Mutations of a nanobody directed at a Vibrio HPt domain-containing protein

A helical leucine flanked by glutamates marked the binding site on the target, an HPt domain-containing protein from Vibrio. All structures and outcomes below were computed, not measured, and real binding may differ.

Target sequence, possibly one domain of the protein: MIDFSPFFKELDNNSESIQLVLEAFLEEYRDCQRTINQLYKEQNWPQLFMLAHSLKGILTSFGETEVSALLTNIETQSRVNGPVNEVDINEICQLMPLVEFQVKRELDKSIDSPEQCE

Starting nanobody: QVKLEESGGGSVQAGGSLRLSCAASGHIDSILLVGWFRQVPGKEREGVARIFLGHGRLWYADSVRDRFTISQDNAKNTVYLQMNSLKLEDTAIYYCTLLQRSDWPLWGFQIVWGQGTQVTVSS

Predicted complex (target, then binder):
């Protein structure tokens, strides 16, 4: 389970900022494991590097550690033009839906503010 | 540093229309979304509408769906909020918000808030 608390503190616990960032993440990276797998199969190491670098940066800022560690491996391997470890790719593809679910749950919490109870 | 120039607010009778605009200038990297929040005094800000520039998807709060339309110009540095069939409860300060992604060397999100534009709807 991701502990978003330090990340939310960086946003001053501002619900609007939290909503914006979590929505942007979902819009940009929903189902990105399909793109990751496709880039791996194409041996498109430059694009895989860019995606792994970007996704790792965001997940690290959220306090995510498991996929972030795998992405570090992918980033390092793709920077030197492969080969990339398929086991790491497969594990990322299994874990990313769980990350996306946790982000969506946090977004739903931020939208369901006490304002509705007023 | 990014700056937002907001315009289009004002007073209108219920049932009327207003169009807000939000123009971004300065150092702009990769814009992820532009949108509006609004705040009624004494309440928390609430989201109104957003346009996600990567995929072009739109989001609207239920209270404004079918009455408000968000759109962008060809340069993608200006976004408009067309507000039709305005109601008394739409009275608020409207804040434009821009989210962009800053890449290399440091990853991060940069959120920019406008100064706010008063919209007043009277009967």
């Amino acid at each position: 389970m991701i502990d978003f608390s330090p990340f939310f503190k960086e946003l001053d616990n501002n619900s609007e900022s939290i909503q914006l960032v979590l929505e942007a993440f979902l819009e940009e990276y929903r189902d990105c494991q399909r793109t990751i797998n496709q880039l791996y199969k194409e041996q498109n190491w430059p694009q895989l590097f860019m995606l792994a670098h970007s996704l790792k940066g965001i997940l690290t800022s959220f306090g995510e550690t498991e996929v972030s560690a795998l992405l570090t491996n992918i980033e390092t391997q793709s920077r030197v033009n492969g080969p990339v470890n398929e086991v790491d790719i497969n594990e990322i593809c299994q874990l990313m839906p769980l990350v996306e679910f946790q982000v969506k749950r946090e977004l739903d919490k931020s939208i369901d503010s006490p304002e509705q109870c007023e | 540093q990014v700056k937002l120039e907001e315009s289009g607010g004002g007073s209108v009778q219920a049932g009327g229309s207003l169009r807000l605009s939000c123009a971004a200038s300065g150092h702009i990297d990769s814009i992820l979304l532009v949108g509006w929040f609004r705040q009624v005094p004494g309440k928390e800000r609430e989201g109104v509408a957003r346009i996600f520039l990567g995929h072009g998807r739109l989001w609207y709060a239920d209270s404004v769906r079918d009455r408000f339309t968000i759109s962008q110009d060809n340069a993608k540095n200006t976004v408009y909020l067309q507000m039709n069939s305005l109601k008394l409860e739409d009275t608020a300060i409207y804040y434009c918000t821009l989210l962009q992604r800053s890449d290399w060397p440091l990853w991060g999100f940069q959120i920019v808030w406008g100064q706010g534009t008063q919209v007043t709807v009277s009967s």

Numbering is sequential along each chain and follows no antibody scheme. Residues are the nanobody's unless assigned to the target.

Initially, that leucine, target Leu20, was surrounded by nanobody Leu33, Phe37, Arg50, Thr97 and Leu99. Arg50, Arg57 and Arg101 formed salt bridges with target Glu23, Glu27 and Glu28, respectively, while Trp107 and Phe109 rested on target Ile58. Each round was built on the running best, beginning with this design.

1. In terms of predicted binding, Arg50→Asn was a step backward from the running best. In CDR2, Arg50 had lain against target Leu20 and paired with target Glu23, whereas the variant could not be placed reliably. Asparagine may have been too short to reach this helix. The mutation was dropped.

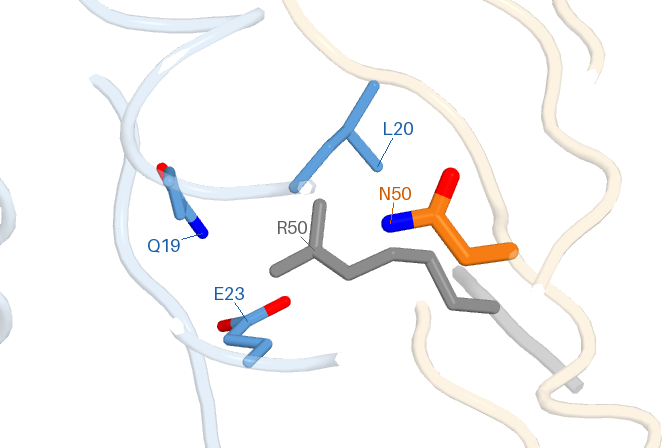
Arg50→Asn, with the old side chain gray, the new one orange, and target Gln19, Leu20 and Glu23 blue. Here and below, any dashes link polar atoms that lie close in one sampled model; the discussion ignores those that don't recur across predictions.

2. In the Arg50→Tyr, Phe109→Tyr variant, modelled binding was about as strong as in the running best. Tyr50 still covered target Leu20 but formed no salt bridge. In CDR3, Tyr109 added target Phe62 to the existing contacts with target Val21 and Ile58, while Leu32 left target Ala24. Gains and losses may have cancelled, and the starting design was retained.

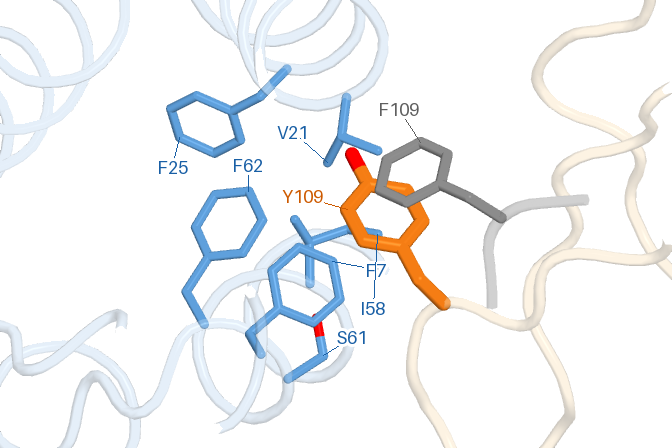
Phe109→Tyr near target Val21, Ile58 and Phe62.

3. Owing to Arg101→Trp and Phe109→Trp, the predicted complex strengthened greatly. Position 101 in CDR3 exchanged its salt bridge to target Glu28 and hydrogen bond to target Tyr29 for packing against target Gly57, Ile58 and Ser61. Trp109 retained target Val21 and Ile58, reached target Phe7 and Phe62, and hydrogen-bonded to target Ser61 and, through its backbone, target Glu10. Nearby, Asp103 gained a hydrogen bond to target His53. The broad indole rings probably covered this largely nonpolar surface more fully, although their contributions were not separated. Both were carried forward.

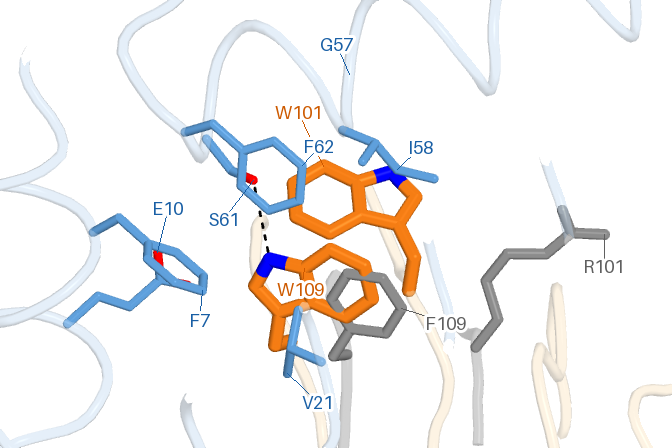
Arg101→Trp and Phe109→Trp with target Phe7, Val21, Gly57, Ile58, Ser61 and Phe62.

4. For mutant Asp103→Glu, predicted target binding was enhanced. This CDR3 residue kept its hydrogen bond to target His53 and now also packed against it. Trp107 regained contact with target Gly57, while Trp109 lost its backbone bond to target Glu10. The extra methylene plausibly let the carboxylate meet the histidine more comfortably. Glu103 was kept.

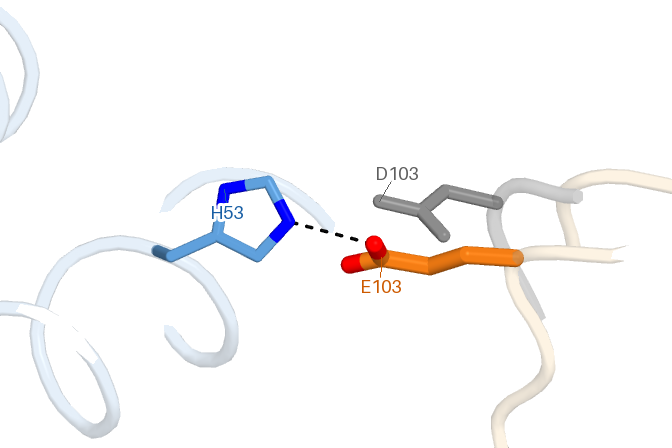
Asp103→Glu beside target His53.

5. In terms of computed binding, His55→Ser with Thr97→Asn was neither a gain nor a loss. In CDR2, His55 had leaned on target Glu28 and hydrogen-bonded to its backbone; Ser55 bonded to that glutamate through its own backbone. Position 97 in CDR3 only grazed target Leu20 with either side chain, so little was apparently at stake there. Neither mutation was kept.

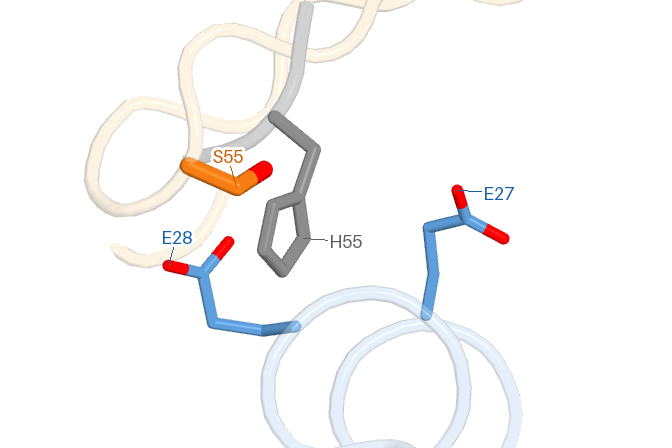
His55→Ser near target Glu27 and Glu28.

6. In the Ser102→Asp variant, the predicted association was weaker than in the running best. Neither residue at this CDR3 position touched the target consistently, so contacts did not explain the result. Added negative charge may have been unfavorable near an acidic target. Ser102 stayed.

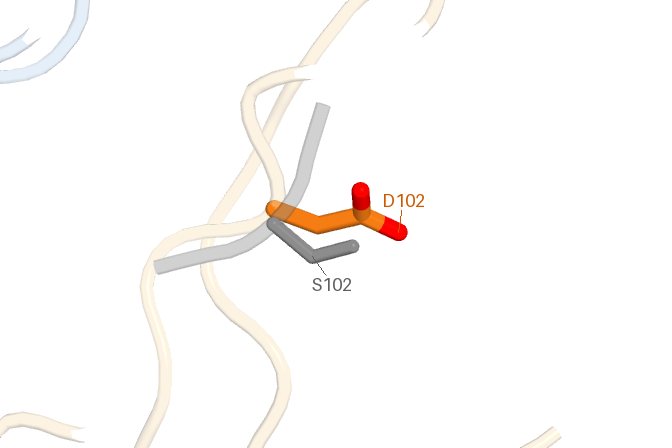
Ser102→Asp, with no target residue close enough to be drawn.

7. Owing to Phe52→Pro, the modelled complex weakened sharply. Phe52 in CDR2 had rested on target Ala24 and Glu27, and no dependable arrangement emerged for the variant. Proline removes the aromatic surface and constrains the backbone, and either could have unsettled the loop. It was discarded.

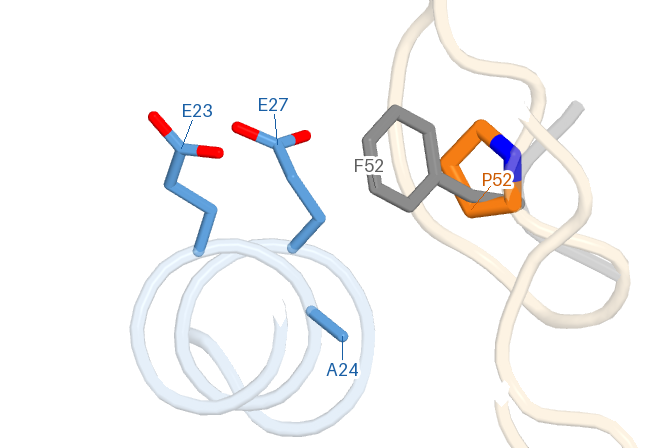
Phe52→Pro with target Glu23, Ala24 and Glu27.

8. For the double mutant Trp107→Ser, Trp109→Phe, expected binding was diminished. In CDR3, Trp107 had covered target Gly57, Thr60 and Ser61, whereas serine made no lasting contact. Phe109 still occupied the nonpolar patch and gained a backbone bond to target Glu10, but lacked the hydrogen bond to target Ser61. Trp101 and Glu103 also lost some packing. Either mutation could have been responsible, and both were dropped.

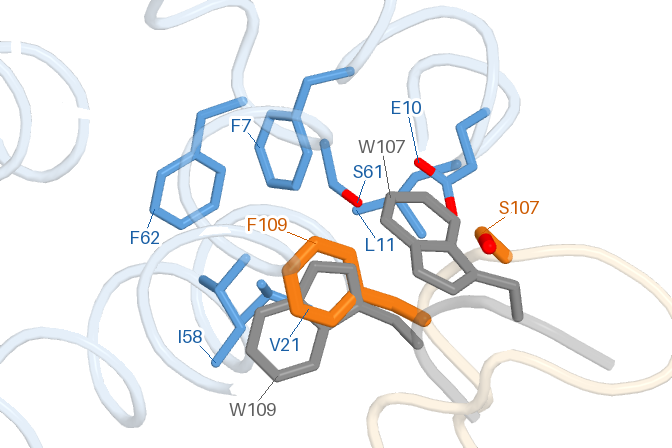
Trp107→Ser and Trp109→Phe with target Phe7, Val21, Ile58, Ser61 and Phe62.

9. In terms of predicted binding, the combination of Phe52→Tyr, Leu53→Gln and Trp107→Pro improved on the running best. Tyr52 preserved the packing against target Ala24 and Glu27, position 53 still only brushed target Glu28, and Pro107 gave up the tryptophan's contacts. His55 lost its hold on target Glu28, and Arg57 was no longer close to the like-charged target Arg30. Relief of that repulsion may have helped, but the contacts offered no clear explanation. All three mutations were carried forward.

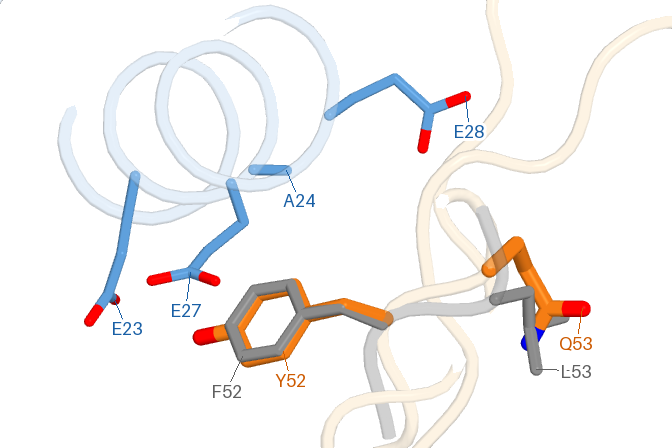
Phe52→Tyr and Leu53→Gln beside target Glu23, Ala24, Glu27 and Glu28.

10. In the Ser30→Gly, His55→Ser variant, computed binding roughly matched that of the running best. Position 30 in CDR1 had no persistent contact before or after. Ser55 hydrogen-bonded to target Glu27 and Glu28, which histidine had only skimmed, while Leu33 lost target Ala24. The new bonds may have done little more than replace bonds to water. Neither mutation was adopted.

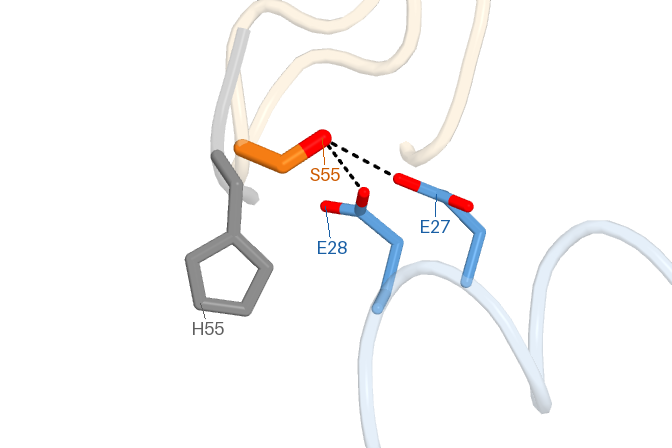
His55→Ser alongside target Glu27 and Glu28.

11. Owing to Leu33→Trp, Arg50→Tyr and Ile111→Tyr, the predicted complex weakened severely. Leu33 in CDR1 had packed against target Leu20 and Ala24, Arg50 had paired with target Glu23, and Ile111 in CDR3 had touched target Ser17. The variant's placement was uncertain. The larger rings may have crowded the helix, though no single mutation could be blamed. All were dropped.

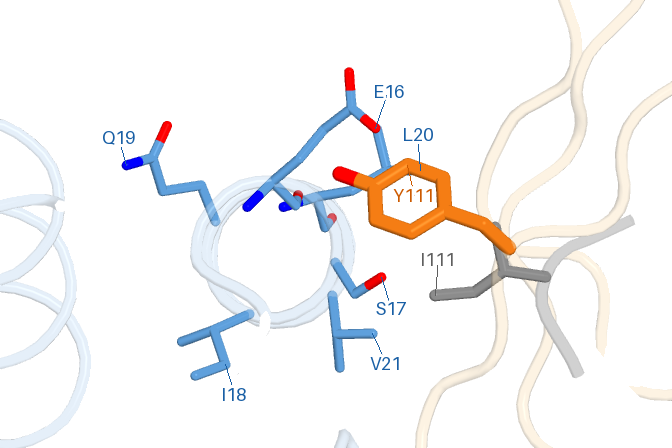
Ile111→Tyr near target Glu16, Ser17, Leu20 and Val21, with the variant laid onto the earlier design's pose.

12. For mutant Leu33→Pro, Ile111→Val, modelled binding was greatly diminished. The original side chains had met target Leu20, Ala24 and Ser17, but the variant found no convincing position. Proline may have distorted the backbone facing target Leu20, and valine shortened the side chain facing target Ser17. Their effects were not separated, and neither was kept.

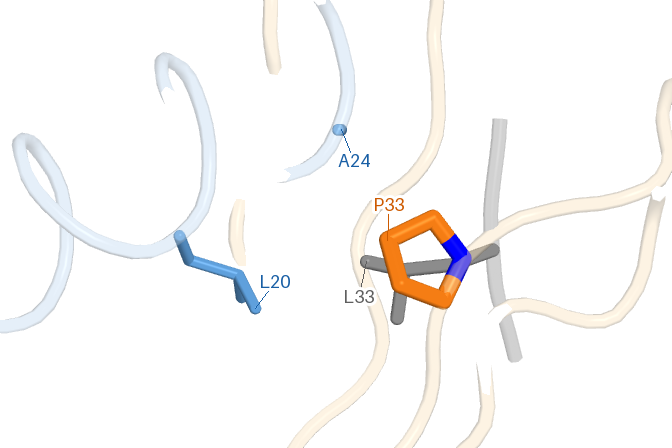
Leu33→Pro with target Leu20 and Ala24.

13. In terms of expected binding, Gly54→Ser, Trp101→Phe and Trp109→Phe together were a large step backward. Ser54 in CDR2 kept the backbone bond to target Glu28 and added a bond to that residue's main chain. Phe101 retained target Gly57 and Ile58 but no longer reached target Ser61, and Phe109 touched that serine without hydrogen-bonding to it. As in round 8, this suggested that phenyl rings could not replace the breadth and NH donor of an indole. The running best stood.

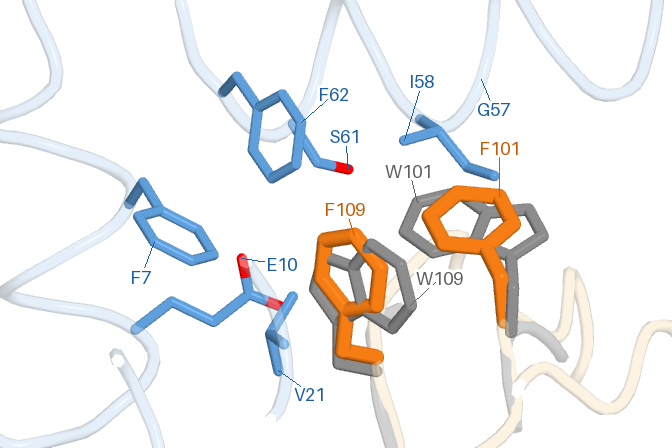
Trp101→Phe and Trp109→Phe with target Phe7, Val21, Gly57, Ile58, Ser61 and Phe62.

14. In the Gly54→Ser, His55→Ser variant, predicted binding was about as strong as in the running best. Position 54 kept its backbone bond to target Glu28, Ser55 replaced a glancing contact with hydrogen bonds to the same glutamate, and Leu32 gained packing against it. This tolerance of Ser54 pointed to the phenylalanines as the likelier cause of the preceding loss. Neither serine was retained.

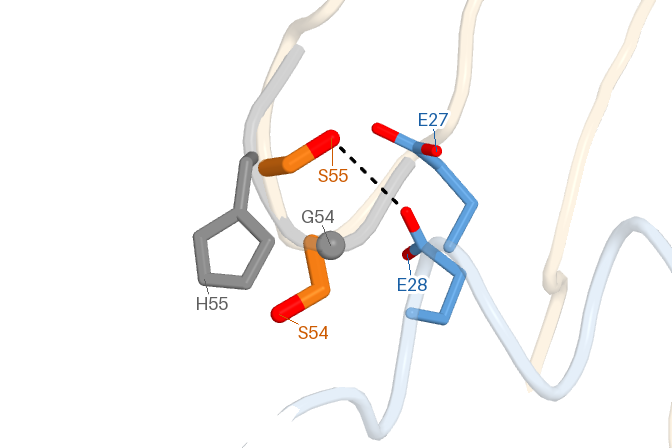
Gly54→Ser and His55→Ser near target Glu27 and Glu28.

15. Owing to Arg50→Lys and Arg57→Lys, the computed complex strengthened. These CDR2 positions preserved their salt bridges to target Glu23 and Glu27, respectively, although Lys57 lacked arginine's additional packing. Leu32 gained contact with target Glu28, and Trp109 lost target Phe7. The slimmer lysines may have fitted the acidic helix more easily, but the contacts alone did not account for the gain. Both were carried forward.

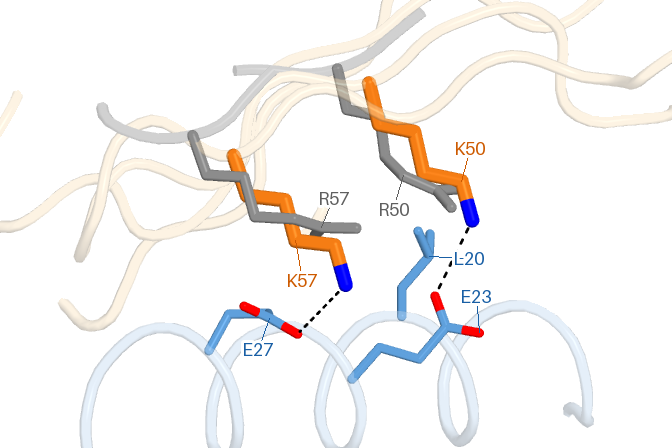
Arg50→Lys and Arg57→Lys with target Leu20, Glu23 and Glu27.

16. For mutant Gly54→Ser, His55→Ser, now made alongside the lysines, predicted binding was essentially preserved. Ser54 maintained the backbone bond to target Glu28, and Ser55 bonded to that residue where histidine had merely grazed target Glu27. Tyr52 lost packing against target Glu23, as did framework Trp113 against target Leu20, perhaps offsetting any benefit. The running best was unchanged.

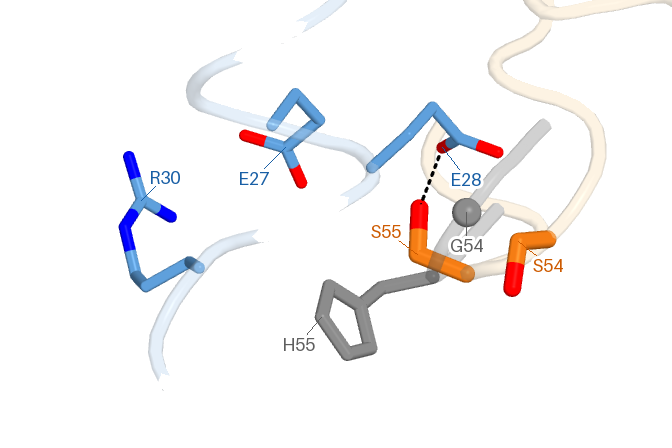
Gly54→Ser and His55→Ser with target Glu27, Glu28 and Arg30.

17. In terms of modelled binding, Gly54→Ser alone brought neither gain nor loss. Its bond to target Glu28 persisted, presumably because a backbone interaction needs no particular side chain. Gln53 gained a backbone bond to the same glutamate, while Trp113 lost target Leu20. Gly54 stayed.

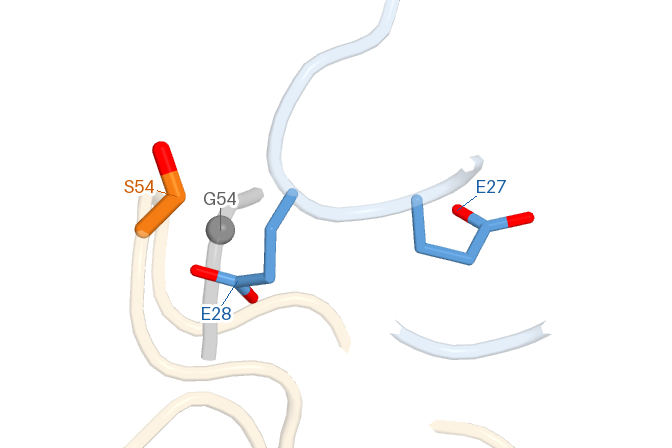
Gly54→Ser beside target Glu27 and Glu28.

18. In the Tyr52→Arg, Gly54→Ser variant, the predicted association was far weaker than in the running best. Tyr52 had hydrogen-bonded to target Glu23 and lain across target Glu23, Ala24 and Glu27. Arg52 held only the last of these and approached the positively charged target Arg30, while Lys57 lost its salt bridge. Ser54 engaged target Glu28 more extensively. Because Ser54 alone had been neutral, arginine was the probable cause, through repulsion and lost ring packing. The variant was discarded.

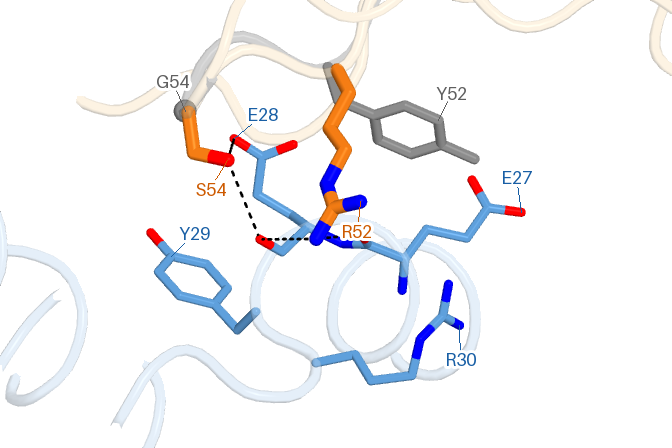
Tyr52→Arg and Gly54→Ser near target Glu27, Glu28, Tyr29 and Arg30, with the old binder laid onto the new pose.

The best design overall came from round 15 and was predicted to bind far better than the start, with a confidently modelled interface. It carried Arg50→Lys, Phe52→Tyr, Leu53→Gln, Arg57→Lys, Arg101→Trp, Asp103→Glu, Trp107→Pro and Phe109→Trp.

Final nanobody: QVKLEESGGGSVQAGGSLRLSCAASGHIDSILLVGWFRQVPGKEREGVAKIYQGHGKLWYADSVRDRFTISQDNAKNTVYLQMNSLKLEDTAIYYCTLLQWSEWPLPGWQIVWGQGTQVTVSS

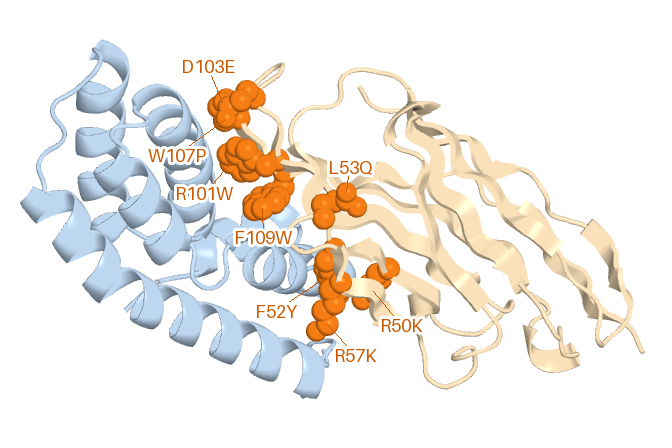
The whole final complex, with the target pale blue, the binder pale orange, and side chains that differ from the start as orange spheres.

For this target, the predictions favored tryptophans at nanobody positions 101 and 109, together covering target Val21, Gly57, Ile58, Ser61 and Phe62, with glutamate at 103 reaching target His53. Against the acidic helix, they favored lysines at 50 and 57 paired with target Glu23 and Glu27, and an aromatic ring at 52 over target Ala24. Leu33 and framework Phe37 supplied nonpolar cover for target Leu20, and Ile111 met target Ser17. Tryptophan at 107 was dispensable, and extra hydrogen bonds from serines at 54 and 55 brought no evident benefit.

The predictions disfavored asparagine at 50, proline or arginine at 52, and aspartate at 102. They also disfavored combinations that reduced the tryptophans at 101 and 109 to phenylalanine, or that replaced Leu33 and Ile111 with bulkier or shorter residues.